Designing an antibody against a Pseudomonas DUF3077 protein

The target is a DUF3077 domain-containing protein from Pseudomonas, possibly a single domain of it. The site is mostly helical, combining exposed hydrophobic side chains with basic and acidic patches and a neighbouring loop. The binder is an antibody Fv, a pair of heavy-chain and light-chain variable domains.

Target sequence: MSKSRRDRFAYLLPSDTPPKTAKLLAKVYMDIQLIGLQPTISMAGTQHSMTLGYVTAMHDAGLIDAETWRGLLDDIVAASEARKRADCA

Starting design: VH: QVQLVQSGAEVKKPGASVKVSCKAFGYNFLKYLIHWVRQAPGQGLEWVGWIKFNNGKTNYAQKFQGRVTMTRDTSISTAYMELSRLRSDDTAVYYCARHRRPNSPGVALAYWGQGTMVTVSS VL: DIQMTQSPSSVSASVGDRVTIACRASQSIEFELNWYQQRPGKAPQLLIYAANILHSGVPSRFSGSGSGTDFTLTINSLQPEDFATYYCQQDYSDSLTFGGGTKLEIK

The predicted pose of the binder on its target:
Amino acid sequence: MSKSRRDRFAYLLPSDTPPKTAKLLAKVYMDIQLIGLQPTISMAGTQHSMTLGYVTAMHDAGLIDAETWRGLLDDIVAASEARKRADCA
Amino acid sequence: QVQLVQSGAEVKKPGASVKVSCKAFGYNFLKYLIHWVRQAPGQGLEWVGWIKFNNGKTNYAQKFQGRVTMTRDTSISTAYMELSRLRSDDTAVYYCARHRRPNSPGVALAYWGQGTMVTVSS
Amino acid sequence: DIQMTQSPSSVSASVGDRVTIACRASQSIEFELNWYQQRPGKAPQLLIYAANILHSGVPSRFSGSGSGTDFTLTINSLQPEDFATYYCQQDYSDSLTFGGGTKLEIK
Repeated sequence: MSKSRRDRFAYLLPSDTPPKTAKLLAKVYMDIQLIGLQPTISMAGTQHSMTLGYVTAMHDAGLIDAETWRGLLDDIVAASEARKRADCA
Repeated sequence: QVQLVQSGAEVKKPGASVKVSCKAFGYNFLKYLIHWVRQAPGQGLEWVGWIKFNNGKTNYAQKFQGRVTMTRDTSISTAYMELSRLRSDDTAVYYCARHRRPNSPGVALAYWGQGTMVTVSS
Repeated sequence: DIQMTQSPSSVSASVGDRVTIACRASQSIEFELNWYQQRPGKAPQLLIYAANILHSGVPSRFSGSGSGTDFTLTINSLQPEDFATYYCQQDYSDSLTFGGGTKLEIK
């Protein structure tokens, strides 16, 4: 029985994380993974840019703090680098 | 910067209990779990359980349910794992570990203590 | 519990070889799969999280792939420091499990 990512990761989040923020973060985690699943590096670049805009908007709206935002930016870059290496493998 | 420092080696007899400590440095402890993982000599890694620093909630592997107790003392940033009714097959190195930032696509165990050898022999 | 099966249990290889290590989950874990390296006498070190994302400071010769139930760690152009034991581990559940390990030995 598969739970949603939000539900599976709830044990890791601070107990006072708003449910709406947890839901948006679950989407972000899937969008970061989607970078690696794109058929081409060009499409991965598009997913990278869209995900970057999404997390930056969350930060600007006060839904995530600067530490979380910077960490997610680093994860987005790492996923893009992993996608590029899959073509070279 | 992030560092986990464990208590020293222990030698115990079967039937006794052991309590291993893990002192955390360099991060906001209340945002994280501490995991415990053990490794018998020449064997693989085995997850024992986790404790949530801020509220003390625990989750134990089924194999250890009823024998393991994990606690923490937030005033000294220290987590504890106690294993009771020790058997010779509990001889292992016991590690504490902290996961990556919880708001991330993966929360793998990025930081490990140096390990604590627990030897159970008659 | 989600069982994690690694294969092979050991492999012998030479410096410069390409090595592939497999990990299979007893149920879908989506992409929630991590890889660790453990050198003799040392604590494990994280290599890869979320199936394919390299942890900071990990050399680019390491790569991960897979999703669902079948995952692979690949080491291109083995170096002397890569001879170690490798473990996969799932964090799909809040009850973590490790694979049995794959020992990589020098030929």

Every structure and every verdict on binding here comes from prediction, not measurement. Residues are numbered sequentially along each chain, not by an antibody scheme.

The first trial changes heavy-chain His99 to Trp, in CDR-H3, and is predicted to be deleterious. Both rings rest against target Leu12, but with Trp present, heavy-chain Pro102 loses that leucine and heavy-chain Pro105 loses target Ile32 and Asp75. The larger ring probably keeps its own contact by displacing the rest of the loop.

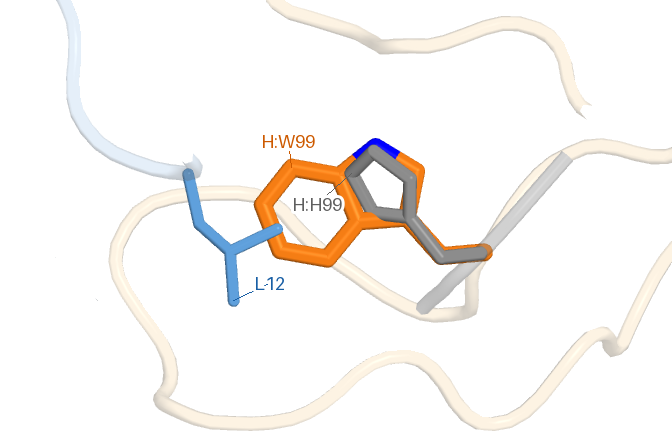
Heavy-chain His99 to Trp beside target Leu12, with the old side chain gray, the new one orange and the target blue. Each close-up shows one of several predicted models, with close polar atoms joined by dashes; the text goes by what most predictions agree on, which may be fewer bonds.

Next, heavy-chain Pro105 to Thr is paired with light-chain Phe31 to Glu, a combination predicted to be strongly deleterious. The proline lies against target Ile32 and Asp75 while its backbone hydrogen-bonds to target Arg5, and the phenylalanine contacts target Arg5, Met30 and Gln33. The variant cannot be placed reliably on the target, so its contacts are unknown and neither change can be singled out.

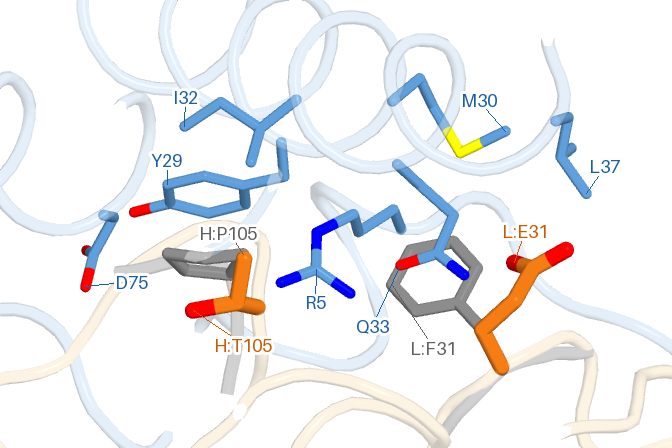
Heavy-chain Pro105 to Thr and light-chain Phe31 to Glu, overlaid on the earlier pose near target Arg5, Met30, Ile32, Gln33 and Asp75.

Heavy-chain Pro105 to Glu, made alone, is also predicted to be strongly deleterious. Again no dependable complex emerges. A carboxylate plausibly fits badly between the target's hydrophobic Ile32 and negatively charged Asp75.

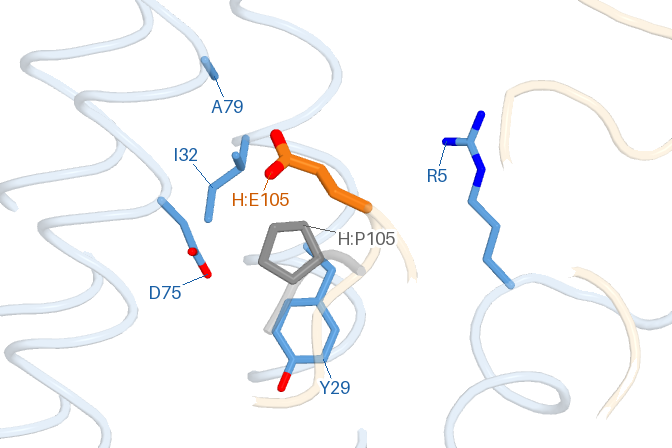
Heavy-chain Pro105 to Glu among target Arg5, Tyr29, Ile32 and Asp75.

In CDR-H1, heavy-chain Leu33 to Asp is predicted to be deleterious. Leucine covers target Tyr11 and Leu12, whereas aspartate finds no lasting partner. Heavy-chain His99 and Pro102 also lose target Leu12, and new contacts with target Leu13, Pro14 and Tyr29 apparently do not compensate. A short, charged side chain seems a poor cover for this nonpolar patch.

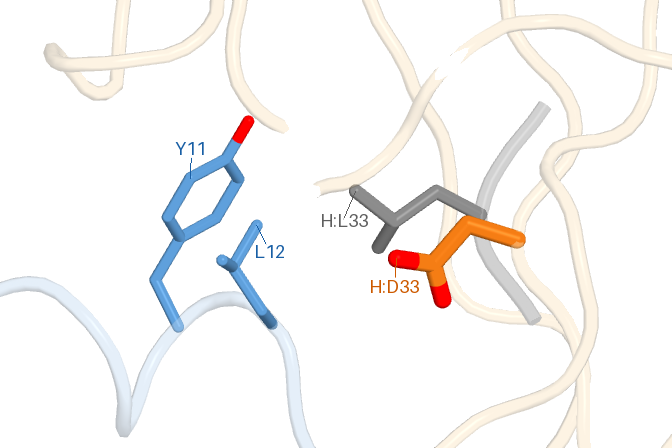
Heavy-chain Leu33 to Asp beside target Tyr11 and Leu12.

Changing heavy-chain Arg101 to Thr together with light-chain Phe31 to Thr is predicted to be deleterious. Arginine forms a salt bridge with target Asp75, lies against target Gly71 and hydrogen-bonds to its backbone; threonine only grazes those residues. Light-chain Thr31 replaces the aromatic packing with a hydrogen bond to target Gln33. Either change could contribute to the result.

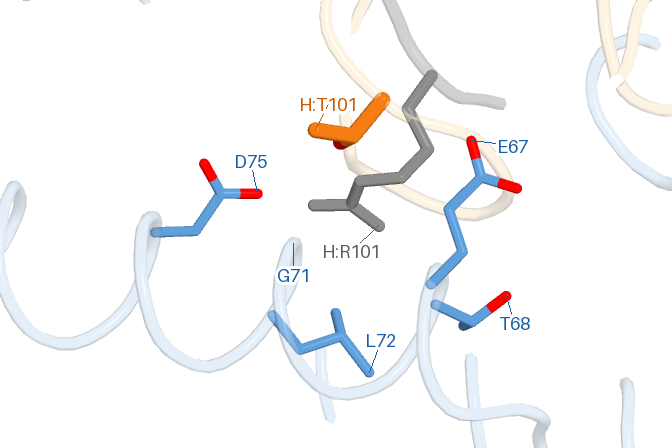
Heavy-chain Arg101 to Thr near target Gly71, Leu72 and Asp75.

Light-chain Phe31 to Val with light-chain Ile53 to Leu is predicted to be neutral, and the starting design stays. Leucine meets target Ala78 and Ala79 as isoleucine does. Valine gives up the ring's contacts and scarcely reaches target Arg5, which suggests that the ring is not essential, although the two changes could offset each other.

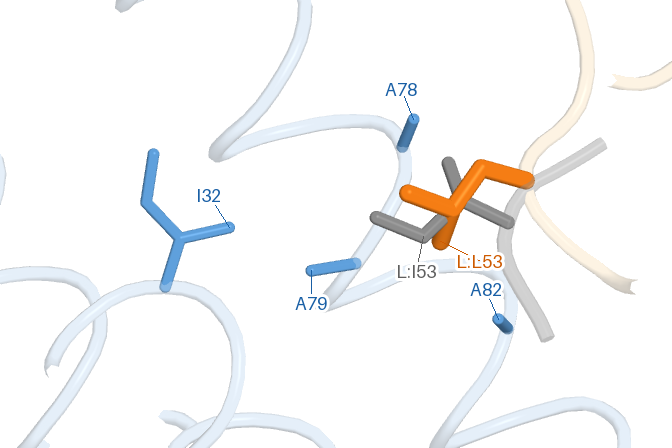
Light-chain Ile53 to Leu near target Ile32, Ala78, Ala79 and Ala82.

The trial of heavy-chain Pro105 to Asn is predicted to be strongly deleterious. The model gives no trustworthy placement from which to read contacts. Since asparagine is uncharged, repulsion cannot be the whole explanation at this position; losing nonpolar surface beside target Ile32, or altering the loop's shape, may matter more.

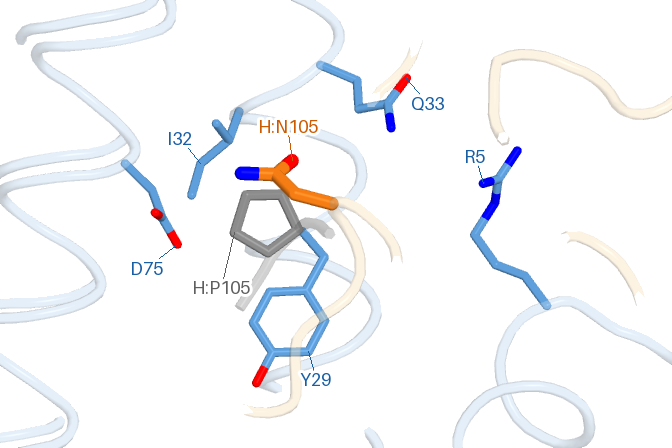
Heavy-chain Pro105 to Asn among target Arg5, Tyr29, Ile32 and Asp75.

Heavy-chain Arg101 to Thr now returns on its own and is predicted to be deleterious. The salt bridge to target Asp75 and the bond to target Gly71 disappear, and nearby CDR-H3 residues lose packing against target Phe9, Leu12 and Ile32. Threonine is probably too short here, and this change alone could account for its earlier paired result.

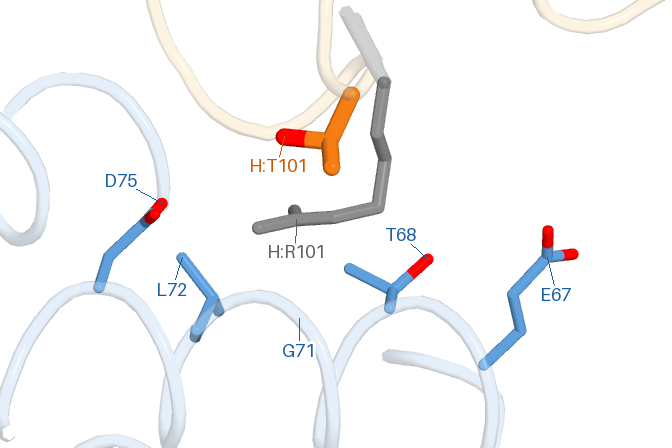
Heavy-chain Arg101 to Thr facing target Glu67, Thr68, Gly71 and Asp75.

Together, heavy-chain Asn54 to Asp and heavy-chain Arg101 to His are predicted to be beneficial. Where asparagine hardly reaches target Ser15, aspartate hydrogen-bonds to both its backbone and its side chain. Histidine keeps the interactions with target Gly71, adds packing against target Leu72 and trades the salt bridge to target Asp75 for a hydrogen bond. Heavy-chain Tyr32 and Ser104 gain bonds to target Glu67 and Asp75 respectively, while light-chain Tyr92 loses its bond to target Ser2. The credit cannot be divided, and both changes enter the best design so far.

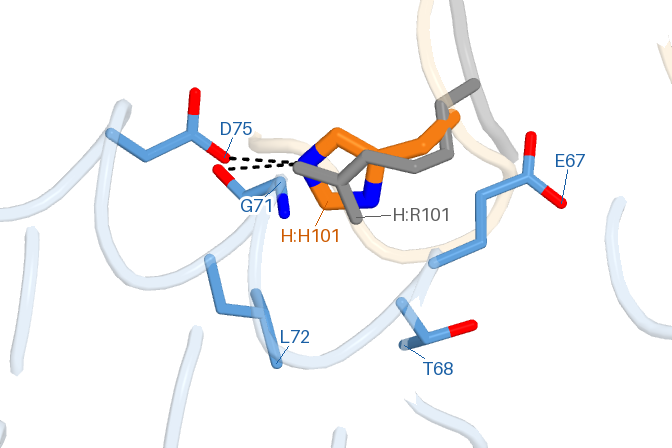
Heavy-chain Arg101 to His near target Gly71, Leu72 and Asp75.

On that background, heavy-chain Val107 to Ala is predicted to be beneficial and is carried forward. Alanine still touches target Leu12, while heavy-chain Asn103 gains a hydrogen bond to target Thr68 and heavy-chain Asp54 settles against target Ser15. Less bulk may let the loops seat more closely.

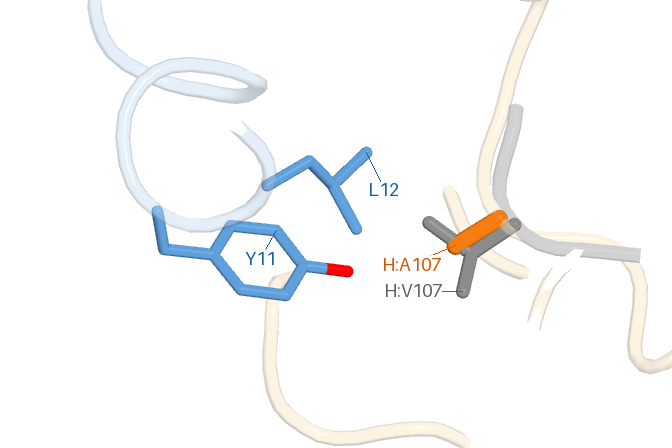
Heavy-chain Val107 to Ala beside target Tyr11 and Leu12.

Heavy-chain Pro102 to Trp is predicted to be strongly deleterious. Proline only brushes target Leu12, Leu13 and Pro14, whereas tryptophan presses against target Leu13, Pro14 and Thr68. However, target Glu67 loses its salt bridge with heavy-chain Lys31 and its packing with heavy-chain Tyr32, and the bond from heavy-chain Asn103 to target Thr68 breaks. The added bulk seems to disrupt more than it contributes.

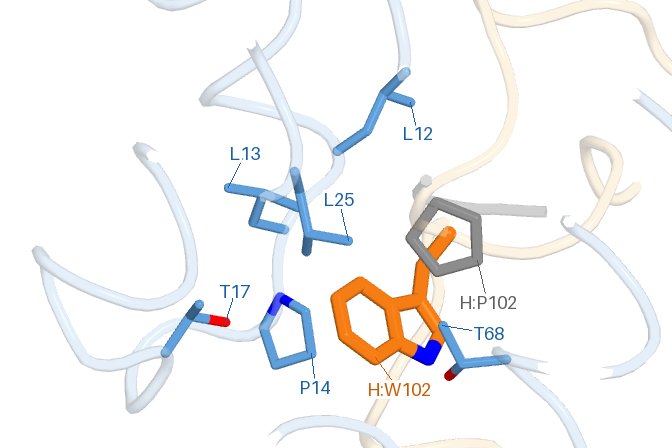
Heavy-chain Pro102 to Trp among target Leu12, Leu13, Pro14 and Thr68.

For heavy-chain Pro105 to Val, the effect is predicted to be neutral, so proline stays. In the best design so far, proline contacts target Tyr29 and Asp75; valine contacts target Ile32 and Asp75. A compact nonpolar side chain may therefore suffice without proline's ring, although the polar replacements were tested on a different background.

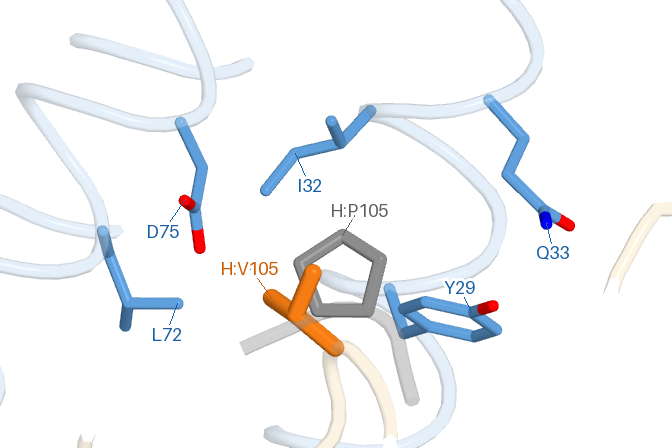
Heavy-chain Pro105 to Val near target Tyr29, Ile32 and Asp75.

Combining heavy-chain His101 to Gln with heavy-chain Ala107 to Val is predicted to be deleterious. In this comparison histidine only skims target Glu67 and Thr68, so its placement varies between models, while glutamine hydrogen-bonds to target Gly71 and Asp75. Valine keeps target Leu12, but heavy-chain His99 loses it, and packing against target Ser15 and Glu67 is also lost. Undoing the earlier alanine change could explain the result, so glutamine is not necessarily at fault.

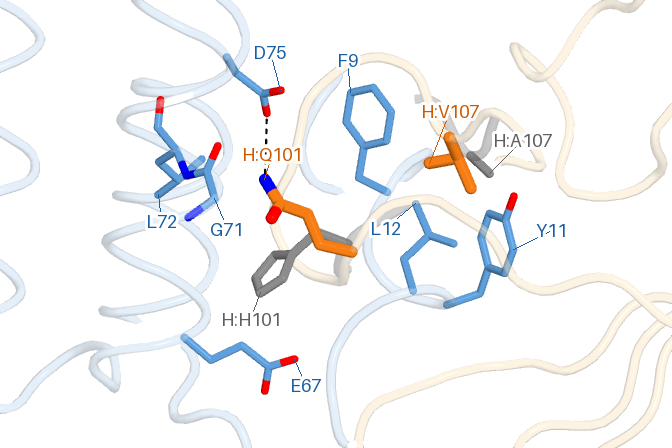
Heavy-chain His101 to Gln and Ala107 to Val near target Leu12, Glu67, Gly71 and Asp75.

In CDR-L2, light-chain Ile53 to Met is predicted to be beneficial and joins the best design so far. Methionine retains target Ala78 and Ala79 and also reaches target Ile32, while light-chain Asn52 gains contact with target Ala82. Some heavy-chain packing against target Ser15 and Glu67 is lost. The longer, unbranched side chain probably fills hydrophobic space that neither isoleucine nor leucine reaches.

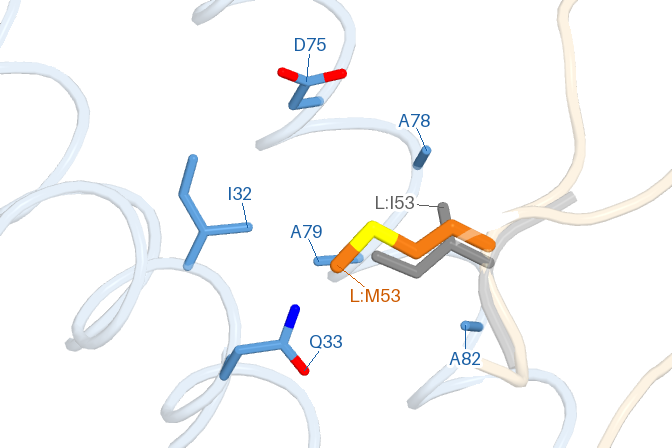
Light-chain Ile53 to Met among target Ile32, Ala78, Ala79 and Ala82.

Changing heavy-chain Leu33 to Phe is predicted to be deleterious. Both residues cover target Tyr11 and Leu12, so the direct contacts do not explain the difference. Elsewhere, heavy-chain His99 loses target Leu12, and light-chain Glu32 exchanges packing against target Phe9 for a salt bridge to target Arg8. Taken with the aspartate trial, this suggests that shape matters alongside hydrophobicity.

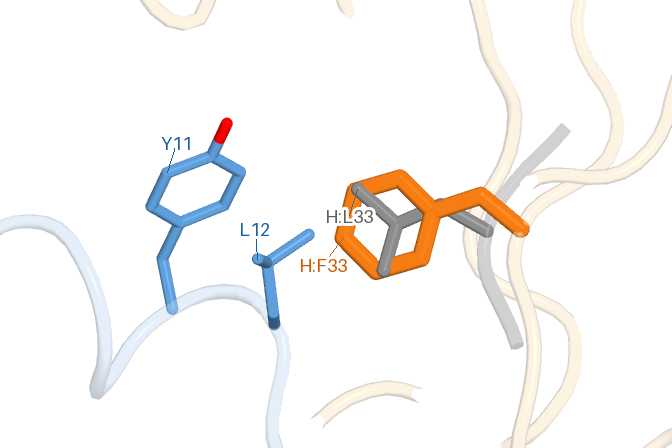
Heavy-chain Leu33 to Phe beside target Tyr11 and Leu12.

Heavy-chain Lys52 to Met, in CDR-H2, is predicted to be deleterious. Lysine donates hydrogen bonds to the backbone of target Tyr11 and Leu13. Methionine is similar in length but lacks the amino group and simply leans on target Tyr11. The missing donor is the likely cause, though heavy-chain Lys31 and Asn55 also lose their links to target Glu67 and Ser15 respectively.

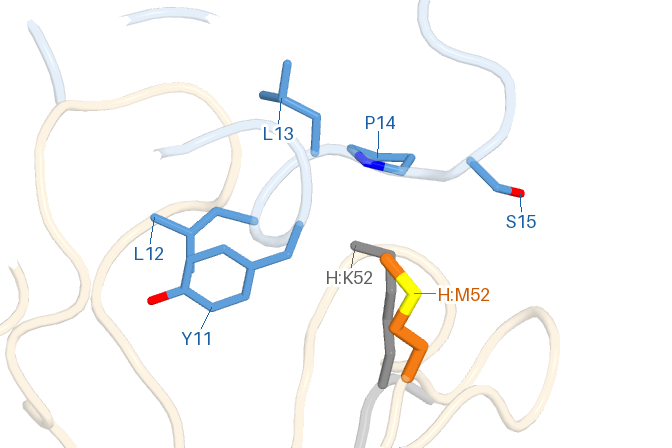
Heavy-chain Lys52 to Met along target Tyr11, Leu12, Leu13, Pro14 and Ser15.

A trial pairing heavy-chain Asp54 to Tyr with light-chain Glu32 to Arg is predicted to be deleterious. Tyrosine touches target Ser15 without aspartate's hydrogen bonds, and heavy-chain Asn55 loses its bond there too. Glutamate lies against target Phe9 and hydrogen-bonds to target Tyr29, whereas arginine makes only glancing contacts, perhaps repelled by target Arg5 and Arg8. The two effects cannot be separated.

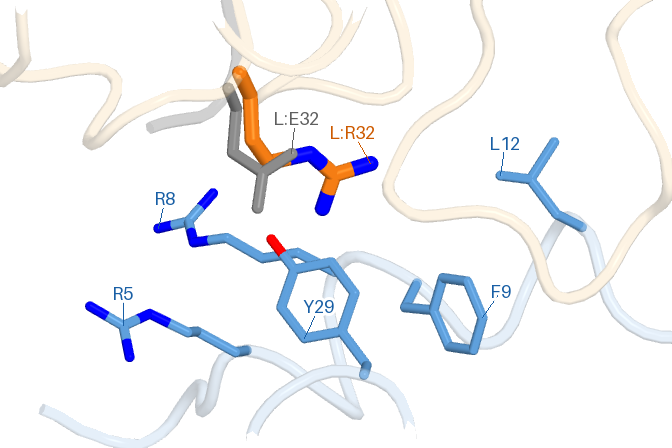
Light-chain Glu32 to Arg among target Arg5, Arg8, Phe9 and Tyr29.

The overall best design carries heavy-chain Asn54 to Asp, Arg101 to His and Val107 to Ala, plus light-chain Ile53 to Met. Relative to the start, the combination is predicted to be strongly beneficial, and its interface is modelled with confidence.

Final design: VH: QVQLVQSGAEVKKPGASVKVSCKAFGYNFLKYLIHWVRQAPGQGLEWVGWIKFDNGKTNYAQKFQGRVTMTRDTSISTAYMELSRLRSDDTAVYYCARHRHPNSPGAALAYWGQGTMVTVSS VL: DIQMTQSPSSVSASVGDRVTIACRASQSIEFELNWYQQRPGKAPQLLIYAANMLHSGVPSRFSGSGSGTDFTLTINSLQPEDFATYYCQQDYSDSLTFGGGTKLEIK

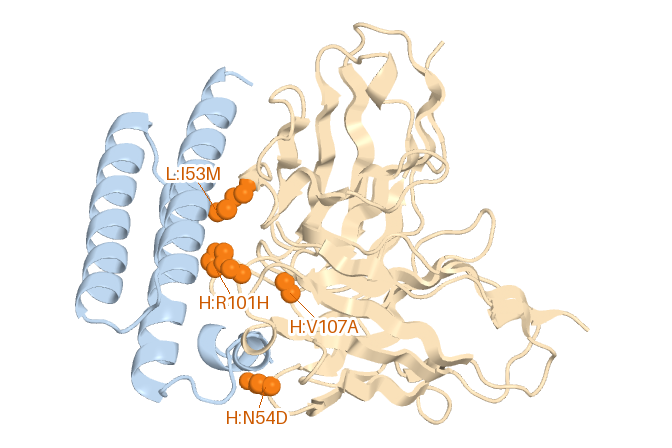
The final complex, with the target pale blue, the binder pale orange and the side chains that differ from the start as orange spheres.

Around target Tyr11 and Leu12, the predictions favor modest nonpolar side chains, heavy-chain Leu33 and Ala107, alongside heavy-chain Trp50 and His99. Along the target's stretch from Tyr11 to Ser15 they favor hydrogen bonding, with heavy-chain Lys52 as a donor and probably heavy-chain Asp54 as an acceptor. Heavy-chain position 101 appears to need a donor long enough to reach target Gly71 and Asp75, and heavy-chain position 105 a compact nonpolar residue such as Pro or Val. On the light chain, Met53 supplies flexible hydrophobic reach toward target Ile32, and Glu32 is worth keeping near the target's arginines, though it was tested only in a pair.

The predictions disfavor large aromatic replacements at heavy-chain positions 33, 99 and 102, an acid at 33, a short side chain at 101 and polar residues at 105. Against this target, they favor side chains that fit their own space while leaving their neighbours' contacts largely intact.